The site on the anti-sigma factor antagonist posed a problem of mixed chemistry. Its largely helical surface set leucines and valines among polar and charged residues, so a binder had to cover hydrophobic side chains without burying polar groups that had no partner.

Target sequence: MALTIASREVDGVTVLDLNGRITLGEGSVQLREAVRDLISKGSKNILLNMGDVNYIDSSGLGELVSAFTTAKNQGASVKLLGLTKKVKDVLQLTKLYTVFDIYDDEASAIASYK

Starting antibody Fv: VH: EVQLVESGGGLVQPGGSLRLSCAASGFTFSVYQIHWVRQAPGKGLEWVGWILPFVGKTDYADSVKGRFTISADTSKNTAYLQMNSLRAEDTAVYYCARSLGYPDYWGQGTLVTVSS VL: DIQMTQSPSSLSASVGDRVTITCRASQDIDDWLAWYQQKPGKAPKLLIYSADNLQSGVPSRFSGSGSGTDFTLTISSLQPEDFATYYCQQNYGDRLTFGQGTKVEIK

Backbone model:
């Protein structure tokens, strides 16, 4: 299934609810454009809800790294919420798990932007 | 096509220095770990170290820690292995390999000979 | 570091033989183990990842099994191109380690 992205605001944090696969092609492009758009509009606190992401390839990993770095360079913050086992294993095997700020619970993630 | 090409090997005296390059193409360089693995003549594979290019995070085998440094230039899709204080036991073919968990594509290697 | 011990260090076999190679880890590494094939003068080639997953383009006569500390590579019917040295490698720790290798020779 291709990636779908829904946006919502919670206490000054923009939450992107991701559903499906973050892979080469449409999925990676959608994620890139969504994050770039938020940053260009001045969003400082961006939370990627990954709870329904069941697969990620090297293109998708590249977009996560790019989103994190682009946000940091603009004074914004990108954090991850709710990794599935498959995605968590990929991040651990690639040594990216410790690079990102990752939360299991939305309330805790939202609170972290204070 | 995924490609990795090592270069910079050669003959060097003990105590000397040498810098190897690993030029990569055909994949998203910044996301993949780049590993250096060496093989002494007639011997098995020995892991040397890795780098995650986009953030610059590295780790090294104890046998080379403090003497070898891995770096990367993401604008050139190239990783480097700086080898200092070289010893005879560093004589080996040096491979670079990319990894998304497991080294899956390897270069053809470059020979480093440390000899008087 | 996690030590990987392969057995045997070498073996002689004929085309068509079933070959098994074992690898033992010094601690539990779950299934985070790979197998590589290396021919003289060439770089290693990934055969099996995560203990039992066949890498794309690798013939189905190769298989892997095991978890925890004990792992096996099996070649169900040895072919002429399979005479090579085989290595196991763990990715459980932050530092990768290889087994010492198993040389498969023609009898």
């Amino acid at each position: 299934m291709a990636l779908t992205i829904a946006s919502r605001e919670v206490d000054g944090v923009t939450v992107l609810d991701l559903n499906g696969r973050i892979t080469l092609g449409e999925g990676s492009v959608q994620l890139r454009e969504a994050v770039r758009d938020l940053i260009s509009k001045g969003s400082k606190n961006i939370l990627l809800n990954m709870g329904d992401v069941n697969y990620i390839d090297s293109s998708g990993l590249g977009e996560l790294v790019s989103a994190f770095t682009t946000a940091k360079n603009q004074g914004a913050s990108v954090k991850l919420l709710g990794l599935t086992k498959k995605v968590k294993d990929v991040l651990q095997l690639t040594k990216l798990y410790t690079v990102f700020d990752i939360y299991d619970d939305e309330a805790s993630a939202i609170a972290s932007y204070k | 096509e995924v490609q990795l090409v090592e270069s910079g090997g050669g003959l060097v005296q003990p105590g000397g220095s040498l810098r190897l390059s690993c030029a990569a193409s055909g994949f998203t360089f910044s996301v993949y770990q780049i590993h250096w693995v060496r093989q002494a003549p007639g011997k098995g594979l020995e892991w040397v170290g890795w780098i995650l290019p986009f953030v610059g995070k590295t780790d090294y085998a104890d046998s080379v820690k403090g003497r070898f440094t891995i770096s990367a230039d993401t604008s050139k899709n190239t990783a480097y292995l700086q080898m200092n204080s070289l010893r005879a036991e560093d004589t080996a073919v040096y491979y670079c390999a990319r990894s998304l968990g497991y080294p899956d594509y390897w270069g053809q290697g470059t020979l480093v000979t440390v000899s008087s | 570091d996690i030590q990987m011990t392969q057995s045997p260090s070498s073996l002689s076999a004929s085309v068509g033989d079933r070959v098994t190679i074992t690898c033992r880890a010094s601690q539990d590494i779950d299934d985070w183990l790979a197998w590589y094939q290396q021919k003289p003068g060439k770089a290693p080639k990934l055969l099996i990842y995560s203990a039992d997953n066949l890498q794309s383009g690798v013939p189905s006569r190769f298989s892997g099994s095991g978890s925890g500390t004990d792992f096996t590579l099996t070649i169900s019917s040895l072919q002429p191109e399979d005479f090579a040295t085989y290595y196991c490698q763990q990715n459980y720790g932050d530092r990768l380690t290889f087994g010492q290798g198993t040389k498969v020779e023609i009898k």

Every structure described here, and every gain, loss or tie in binding, was a computational estimate rather than a measurement. Binder residues carry H: or L: for the heavy or light chain and are numbered sequentially along each; target residues have no prefix. Each variant was made from the parent sequence, the best design up to that point.

## Variant 1: L:N91→D

Carrying L:N91→D, the Fv was predicted to bind more weakly than the parent sequence. The asparagine, in CDR-L3, had rested against L93, whereas the aspartate variant could not be placed reliably on the target. A charge beside that leucine may have been costly to bury. The substitution was dropped.

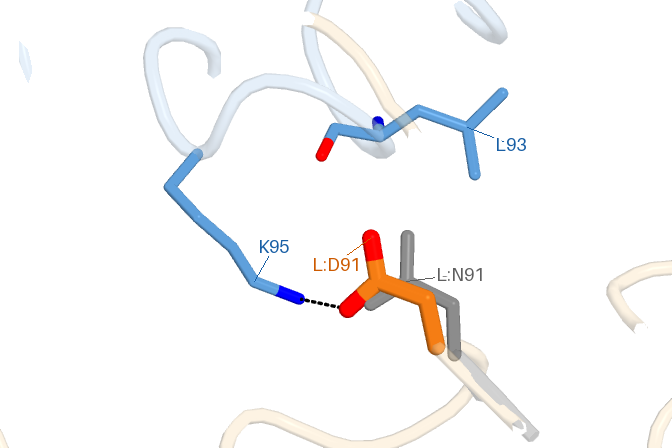
L:N91→D near L93 and K95, with the old side chain gray, the new one orange and target residues blue. In every panel, a dashed line is a polar contact in that particular model; the text follows the consensus of the predictions, so the two can differ.

## Variant 2: L:W32→I

Judged against the parent sequence, the L:W32→I variant's modelled hold was neither firmer nor looser. The CDR-L1 tryptophan had covered Q92 and L93, while isoleucine reached only L93, suggesting that the hydrophobic contact was the more useful one. Tryptophan stayed.

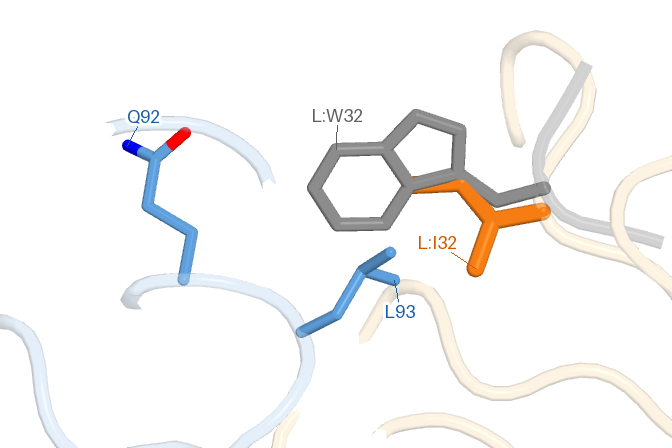
L:W32→I beside Q92 and L93.

## Variant 3: L:G93→N

Set against the parent sequence, the L:G93→N variant bound more weakly in the prediction and was discarded. The backbone of this CDR-L3 glycine had hydrogen-bonded to K95; with asparagine, no dependable complex emerged. Glycine's conformational freedom may have helped the loop present that backbone.

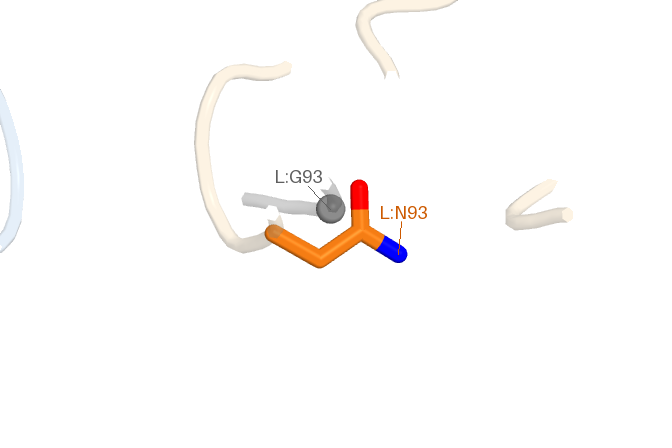
L:G93→N, with no target residue close enough to be drawn.

## Variant 4: H:W50→Y and L:N91→M

With H:W50→Y and L:N91→M made together, binding was expected to be compromised. The CDR-H2 tryptophan had lain against K95 and the asparagine against L93, but the variant's position was uncertain. Neither substitution could be blamed alone, and neither was kept.

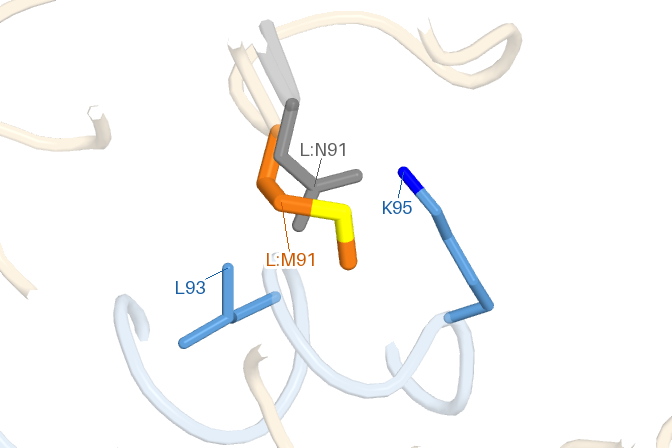
L:N91→M near L93 and K95.

## Variant 5: L:D94→L

Modelling L:D94→L suggested better binding. In CDR-L3, a salt bridge to K95 gave way to packing against the same lysine, while H:K57 traded its original hydrogen bond to T98 for packing. An exposed salt bridge often barely repays the cost of shedding water, so covering the lysine's hydrocarbon stem may have been worth more. This variant became the parent sequence.

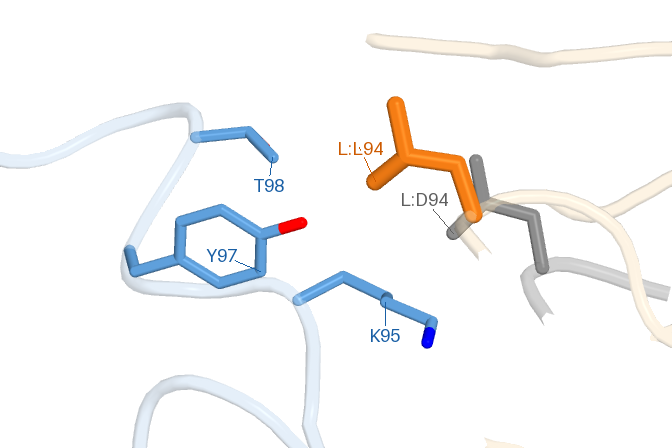
L:D94→L with K95, Y97 and T98.

## Variant 6: H:K57→L

After H:K57→L, the Fv was predicted to bind far more loosely. In the parent sequence, this CDR-H2 lysine lay against T98 and hydrogen-bonded to its backbone. Leucine's side chain could offer no such bond, which may partly explain why the variant found no convincing placement. Lysine was retained.

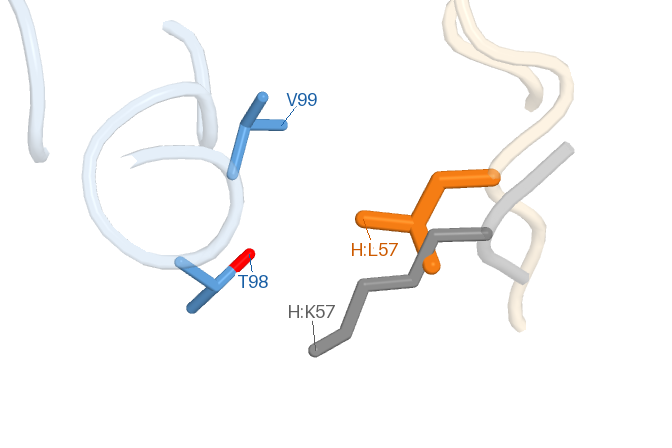
H:K57→L beside T98 and V99.

## Variant 7: L:L94→M

Carrying L:L94→M, the Fv was computed to bind much like the parent sequence. Methionine leaned on T98 instead of K95, and H:K57 lost its packing on T98. The position seemed to accept either hydrophobic side chain, and leucine stayed.

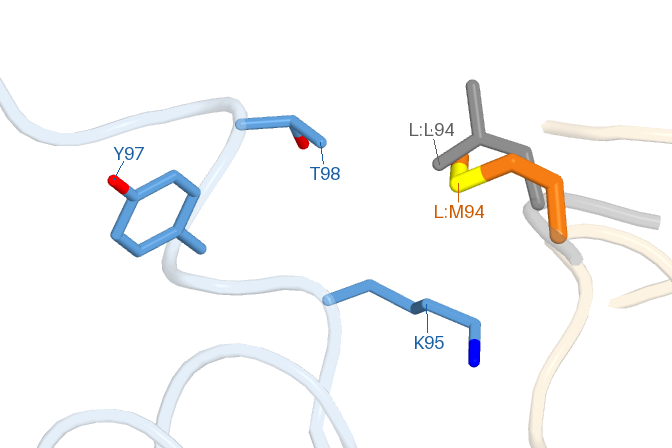
L:L94→M with K95, Y97 and T98.

## Variant 8: H:L52→H and H:G101→R

With H:L52→H and H:G101→R, the predicted hold on the target was far looser. The CDR-H2 leucine had packed against K95, and the CDR-H3 glycine had grazed L93 and T94. No trustworthy complex remained. Either histidine's polarity or arginine's bulk and charge could have been responsible, and both were dropped.

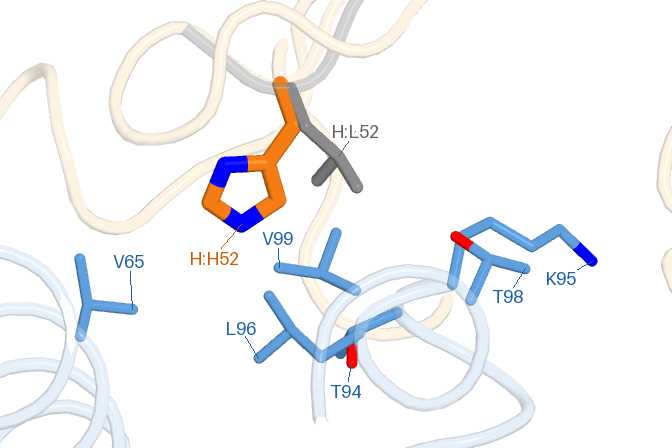
H:L52→H, overlaid on the earlier design's pose, with target residues including V65, K95 and L96.

## Variant 9: H:V31→Y and L:L94→G

Compared with the parent sequence, the variant with H:V31→Y and L:L94→G bound far more weakly in the model. The CDR-H1 valine had sat against L61 and G62, and the leucine against K95; their replacements could not be located with confidence. Tyrosine may have crowded the helix, or glycine may have given up useful packing. The pair was rejected.

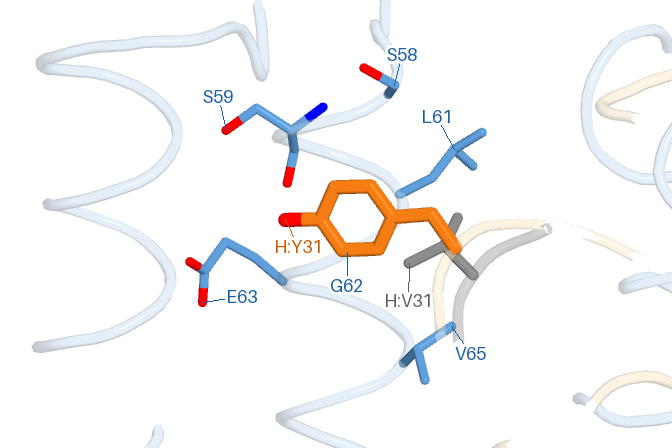
H:V31→Y, overlaid on the earlier design's pose, with target residues including S58, L61, G62 and V65.

## Variant 10: H:K57→P and L:G93→N

Once H:K57→P and L:G93→N were made, binding was expected to be severely compromised. The Fv sat differently: proline only brushed V99 in place of lysine's contacts with T98, and asparagine met L93 instead of bonding to K95 through its backbone. L:G93→N had already been unfavorable alone, so proline's share was unclear. Neither was carried forward.

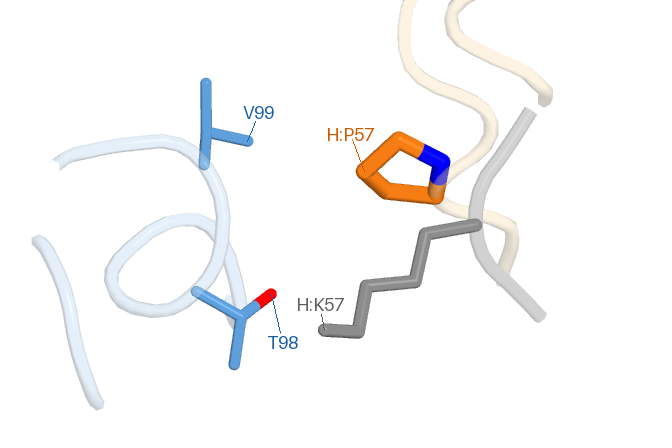
H:K57→P near T98 and V99.

## Variant 11: H:G101→D

Modelling H:G101→D suggested much poorer binding. Glycine had skimmed L93 and T94, and aspartate skimmed only L93. Elsewhere, L:L94 gained packing on T98 and H:V31 lost it on G62. These small shifts hardly explained so large a loss, although an unpaired charge near L93 might have. Glycine stayed.

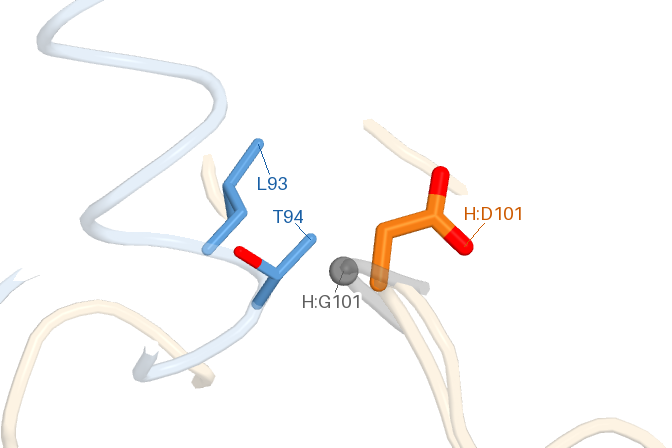
H:G101→D beside L93 and T94.

## Variant 12: H:V31→I and L:N91→S

Judged against the parent sequence, the variant with H:V31→I and L:N91→S had a firmer predicted hold. Isoleucine contacted G62 and V65, where valine had contacted L61 and G62. Serine kept the backbone hydrogen bond to K95 but gave up asparagine's other bond to K95, its bond to the L93 backbone and its packing on L93. H:L100 also lost its packing on L61.

Better hydrophobic reach at H:31 or an easier fit at L:91 may have outweighed these losses, but neither substitution was tested alone. Both entered the parent sequence.

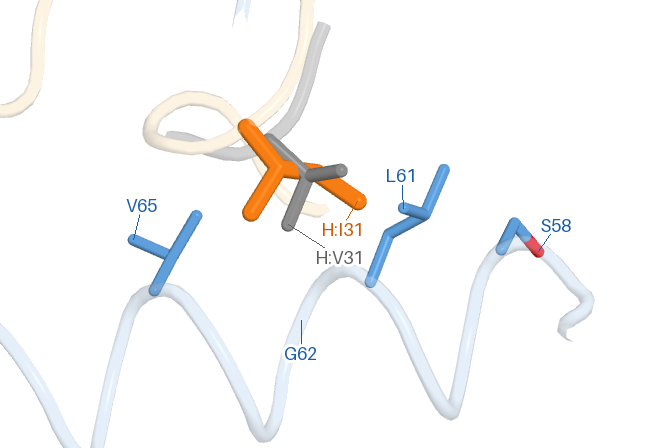
H:V31→I with S58, L61, G62 and V65.

## Variant 13: H:K57→L

Against the new parent sequence, the H:K57→L variant was computed to bind far more weakly. Lysine's packing on T98 dwindled to glancing contact with T98 and V99, and H:L52 lost its packing on K95. Two losses in different backgrounds suggested that lysine's length or charge mattered beyond any single hydrogen bond. Lysine was kept.

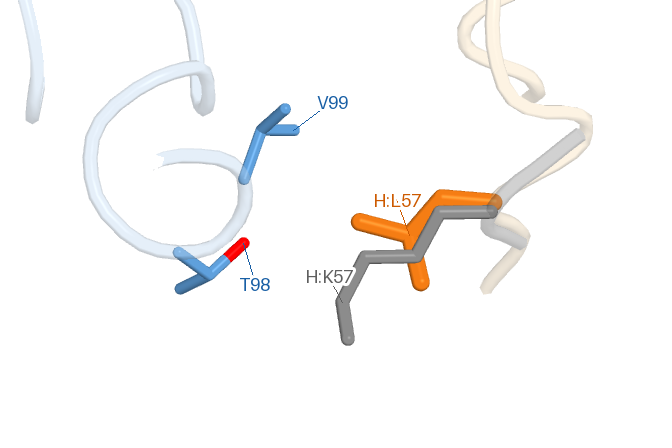
H:K57→L near T98 and V99.

## Variant 14: H:Y102→H

With H:Y102→H in place, binding was expected to suffer. The CDR-H3 tyrosine had pressed against L93, which histidine scarcely reached. The smaller, more polar ring probably covered the leucine less well, and tyrosine remained.

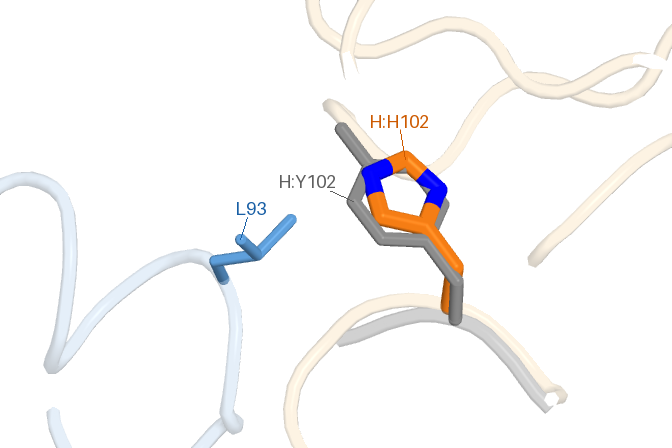
H:Y102→H beside L93.

## Variant 15: H:Y32→D

Modelling H:Y32→D pointed to better binding. Neither residue at this CDR-H1 position touched the target consistently. However, H:I31 exchanged packing on G62 for L96, L:L94 gained T98, and H:F54 lost L96 and V99. The benefit may have come indirectly, through how the loop settled, though the contacts did not establish a cause. This variant became the parent sequence.

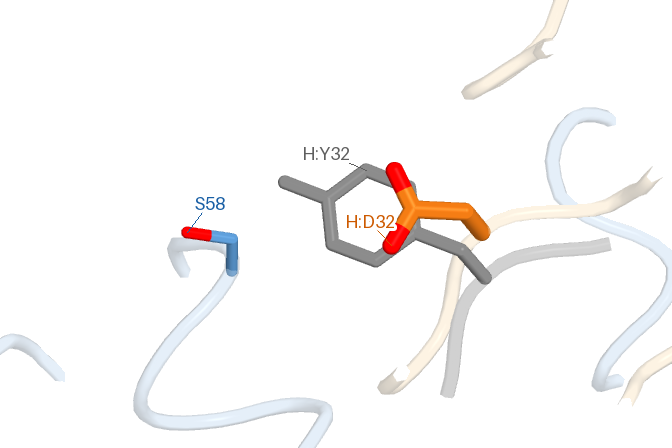
H:Y32→D with S58.

## Variant 16: H:L52→Q

After H:L52→Q, the Fv was predicted to bind much more loosely. Leucine had spanned K95 and L96; glutamine kept only L96, and H:K57 lost its packing on T98. A polar amide probably suited this hydrophobic contact poorly, consistent with the earlier variant containing histidine here. Leucine stayed.

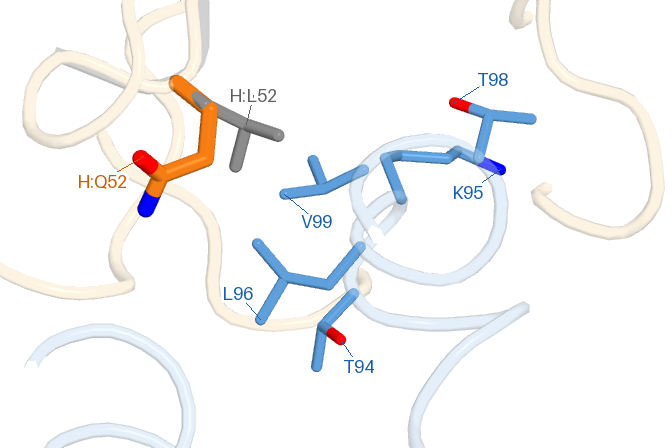
H:L52→Q among T94, K95, L96, T98 and V99.

## Variant 17: H:Q33→L and L:W32→M

Carrying H:Q33→L and L:W32→M, the Fv was a far weaker binder in the prediction, with no reliable placement. The CDR-H1 glutamine had hydrogen-bonded to the T94 backbone and lain against K95, while the tryptophan had covered D89, Q92 and L93. The earlier tolerance of isoleucine at L:32 cast suspicion on the lost glutamine, without isolating it. Both substitutions were dropped.

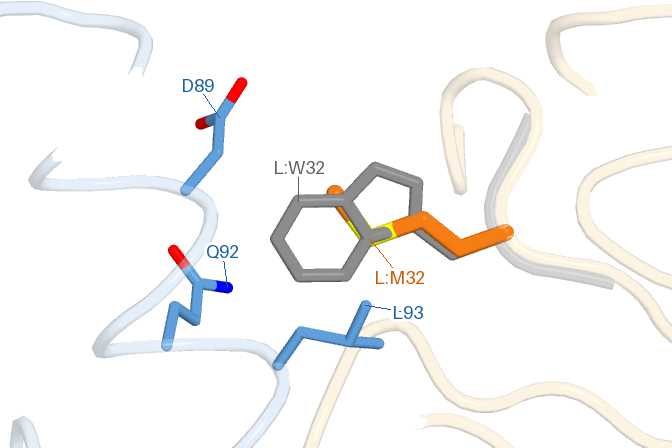
L:W32→M, overlaid on the earlier design's pose, with D89, Q92 and L93.

## Variant 18: H:L100→I

Judged against the parent sequence, the H:L100→I variant's modelled hold was about the same. This CDR-H3 leucine had only brushed L93 and T94, and isoleucine brushed T94 alone, so there was probably little contact to lose. The parent sequence stood.

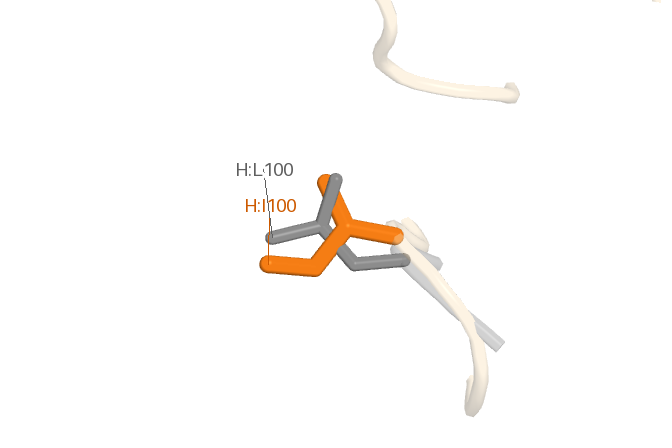
H:L100→I, with no target residue near enough to be drawn.

## The final design and what the target favored

The best design was variant 15, which carried H:V31→I, H:Y32→D, L:N91→S and L:D94→L and was predicted to bind far better than the starting Fv.

Final sequence: VH: EVQLVESGGGLVQPGGSLRLSCAASGFTFSIDQIHWVRQAPGKGLEWVGWILPFVGKTDYADSVKGRFTISADTSKNTAYLQMNSLRAEDTAVYYCARSLGYPDYWGQGTLVTVSS VL: DIQMTQSPSSLSASVGDRVTITCRASQDIDDWLAWYQQKPGKAPKLLIYSADNLQSGVPSRFSGSGSGTDFTLTISSLQPEDFATYYCQQSYGLRLTFGQGTKVEIK

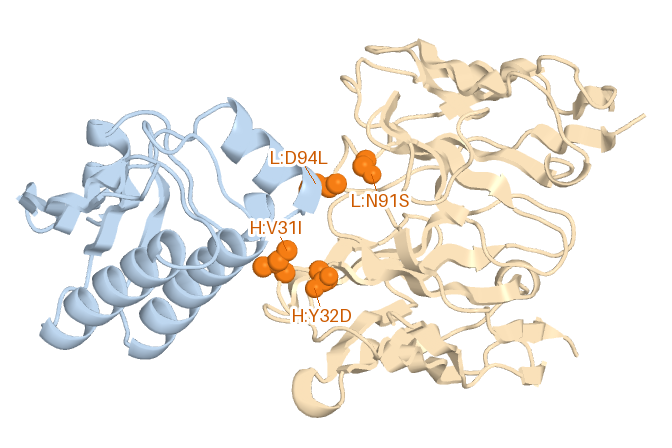
The whole final complex, with the target pale blue, the binder pale orange and side chains that differ from the start as orange spheres.

The predictions favored surrounding K95 with packing and backbone hydrogen bonds. H:Q33, H:W50 and H:L52 lay against it, the backbones of L:S91 and L:G93 bonded to it, and H:Q33 also bonded to the neighboring T94 backbone. At L:94, leucine did better than the salt-bridging aspartate, and methionine did about as well as leucine.

Around that center, the models favored hydrophobic cover: H:I31 on S58, L61 and L96, H:L52 on L96, H:F54 on V65, H:V55 on V99, and H:Y102 and L:W32 on L93. They also preferred lysine at H:57 beside T98, glycine at H:101 and L:93, and aspartate over tyrosine at H:32. Isoleucine at H:31 and serine at L:91 were supported only as a pair, while L:32 and H:100 each tolerated isoleucine.

The predictions argued against aspartate near L93, at either L:91 or H:101, and against glutamine at H:52, histidine at H:102, asparagine at L:93 and leucine at H:57. Replacements of H:Q33 and H:W50, and tyrosine at H:31, were tried only alongside other substitutions, so the evidence against them was weaker.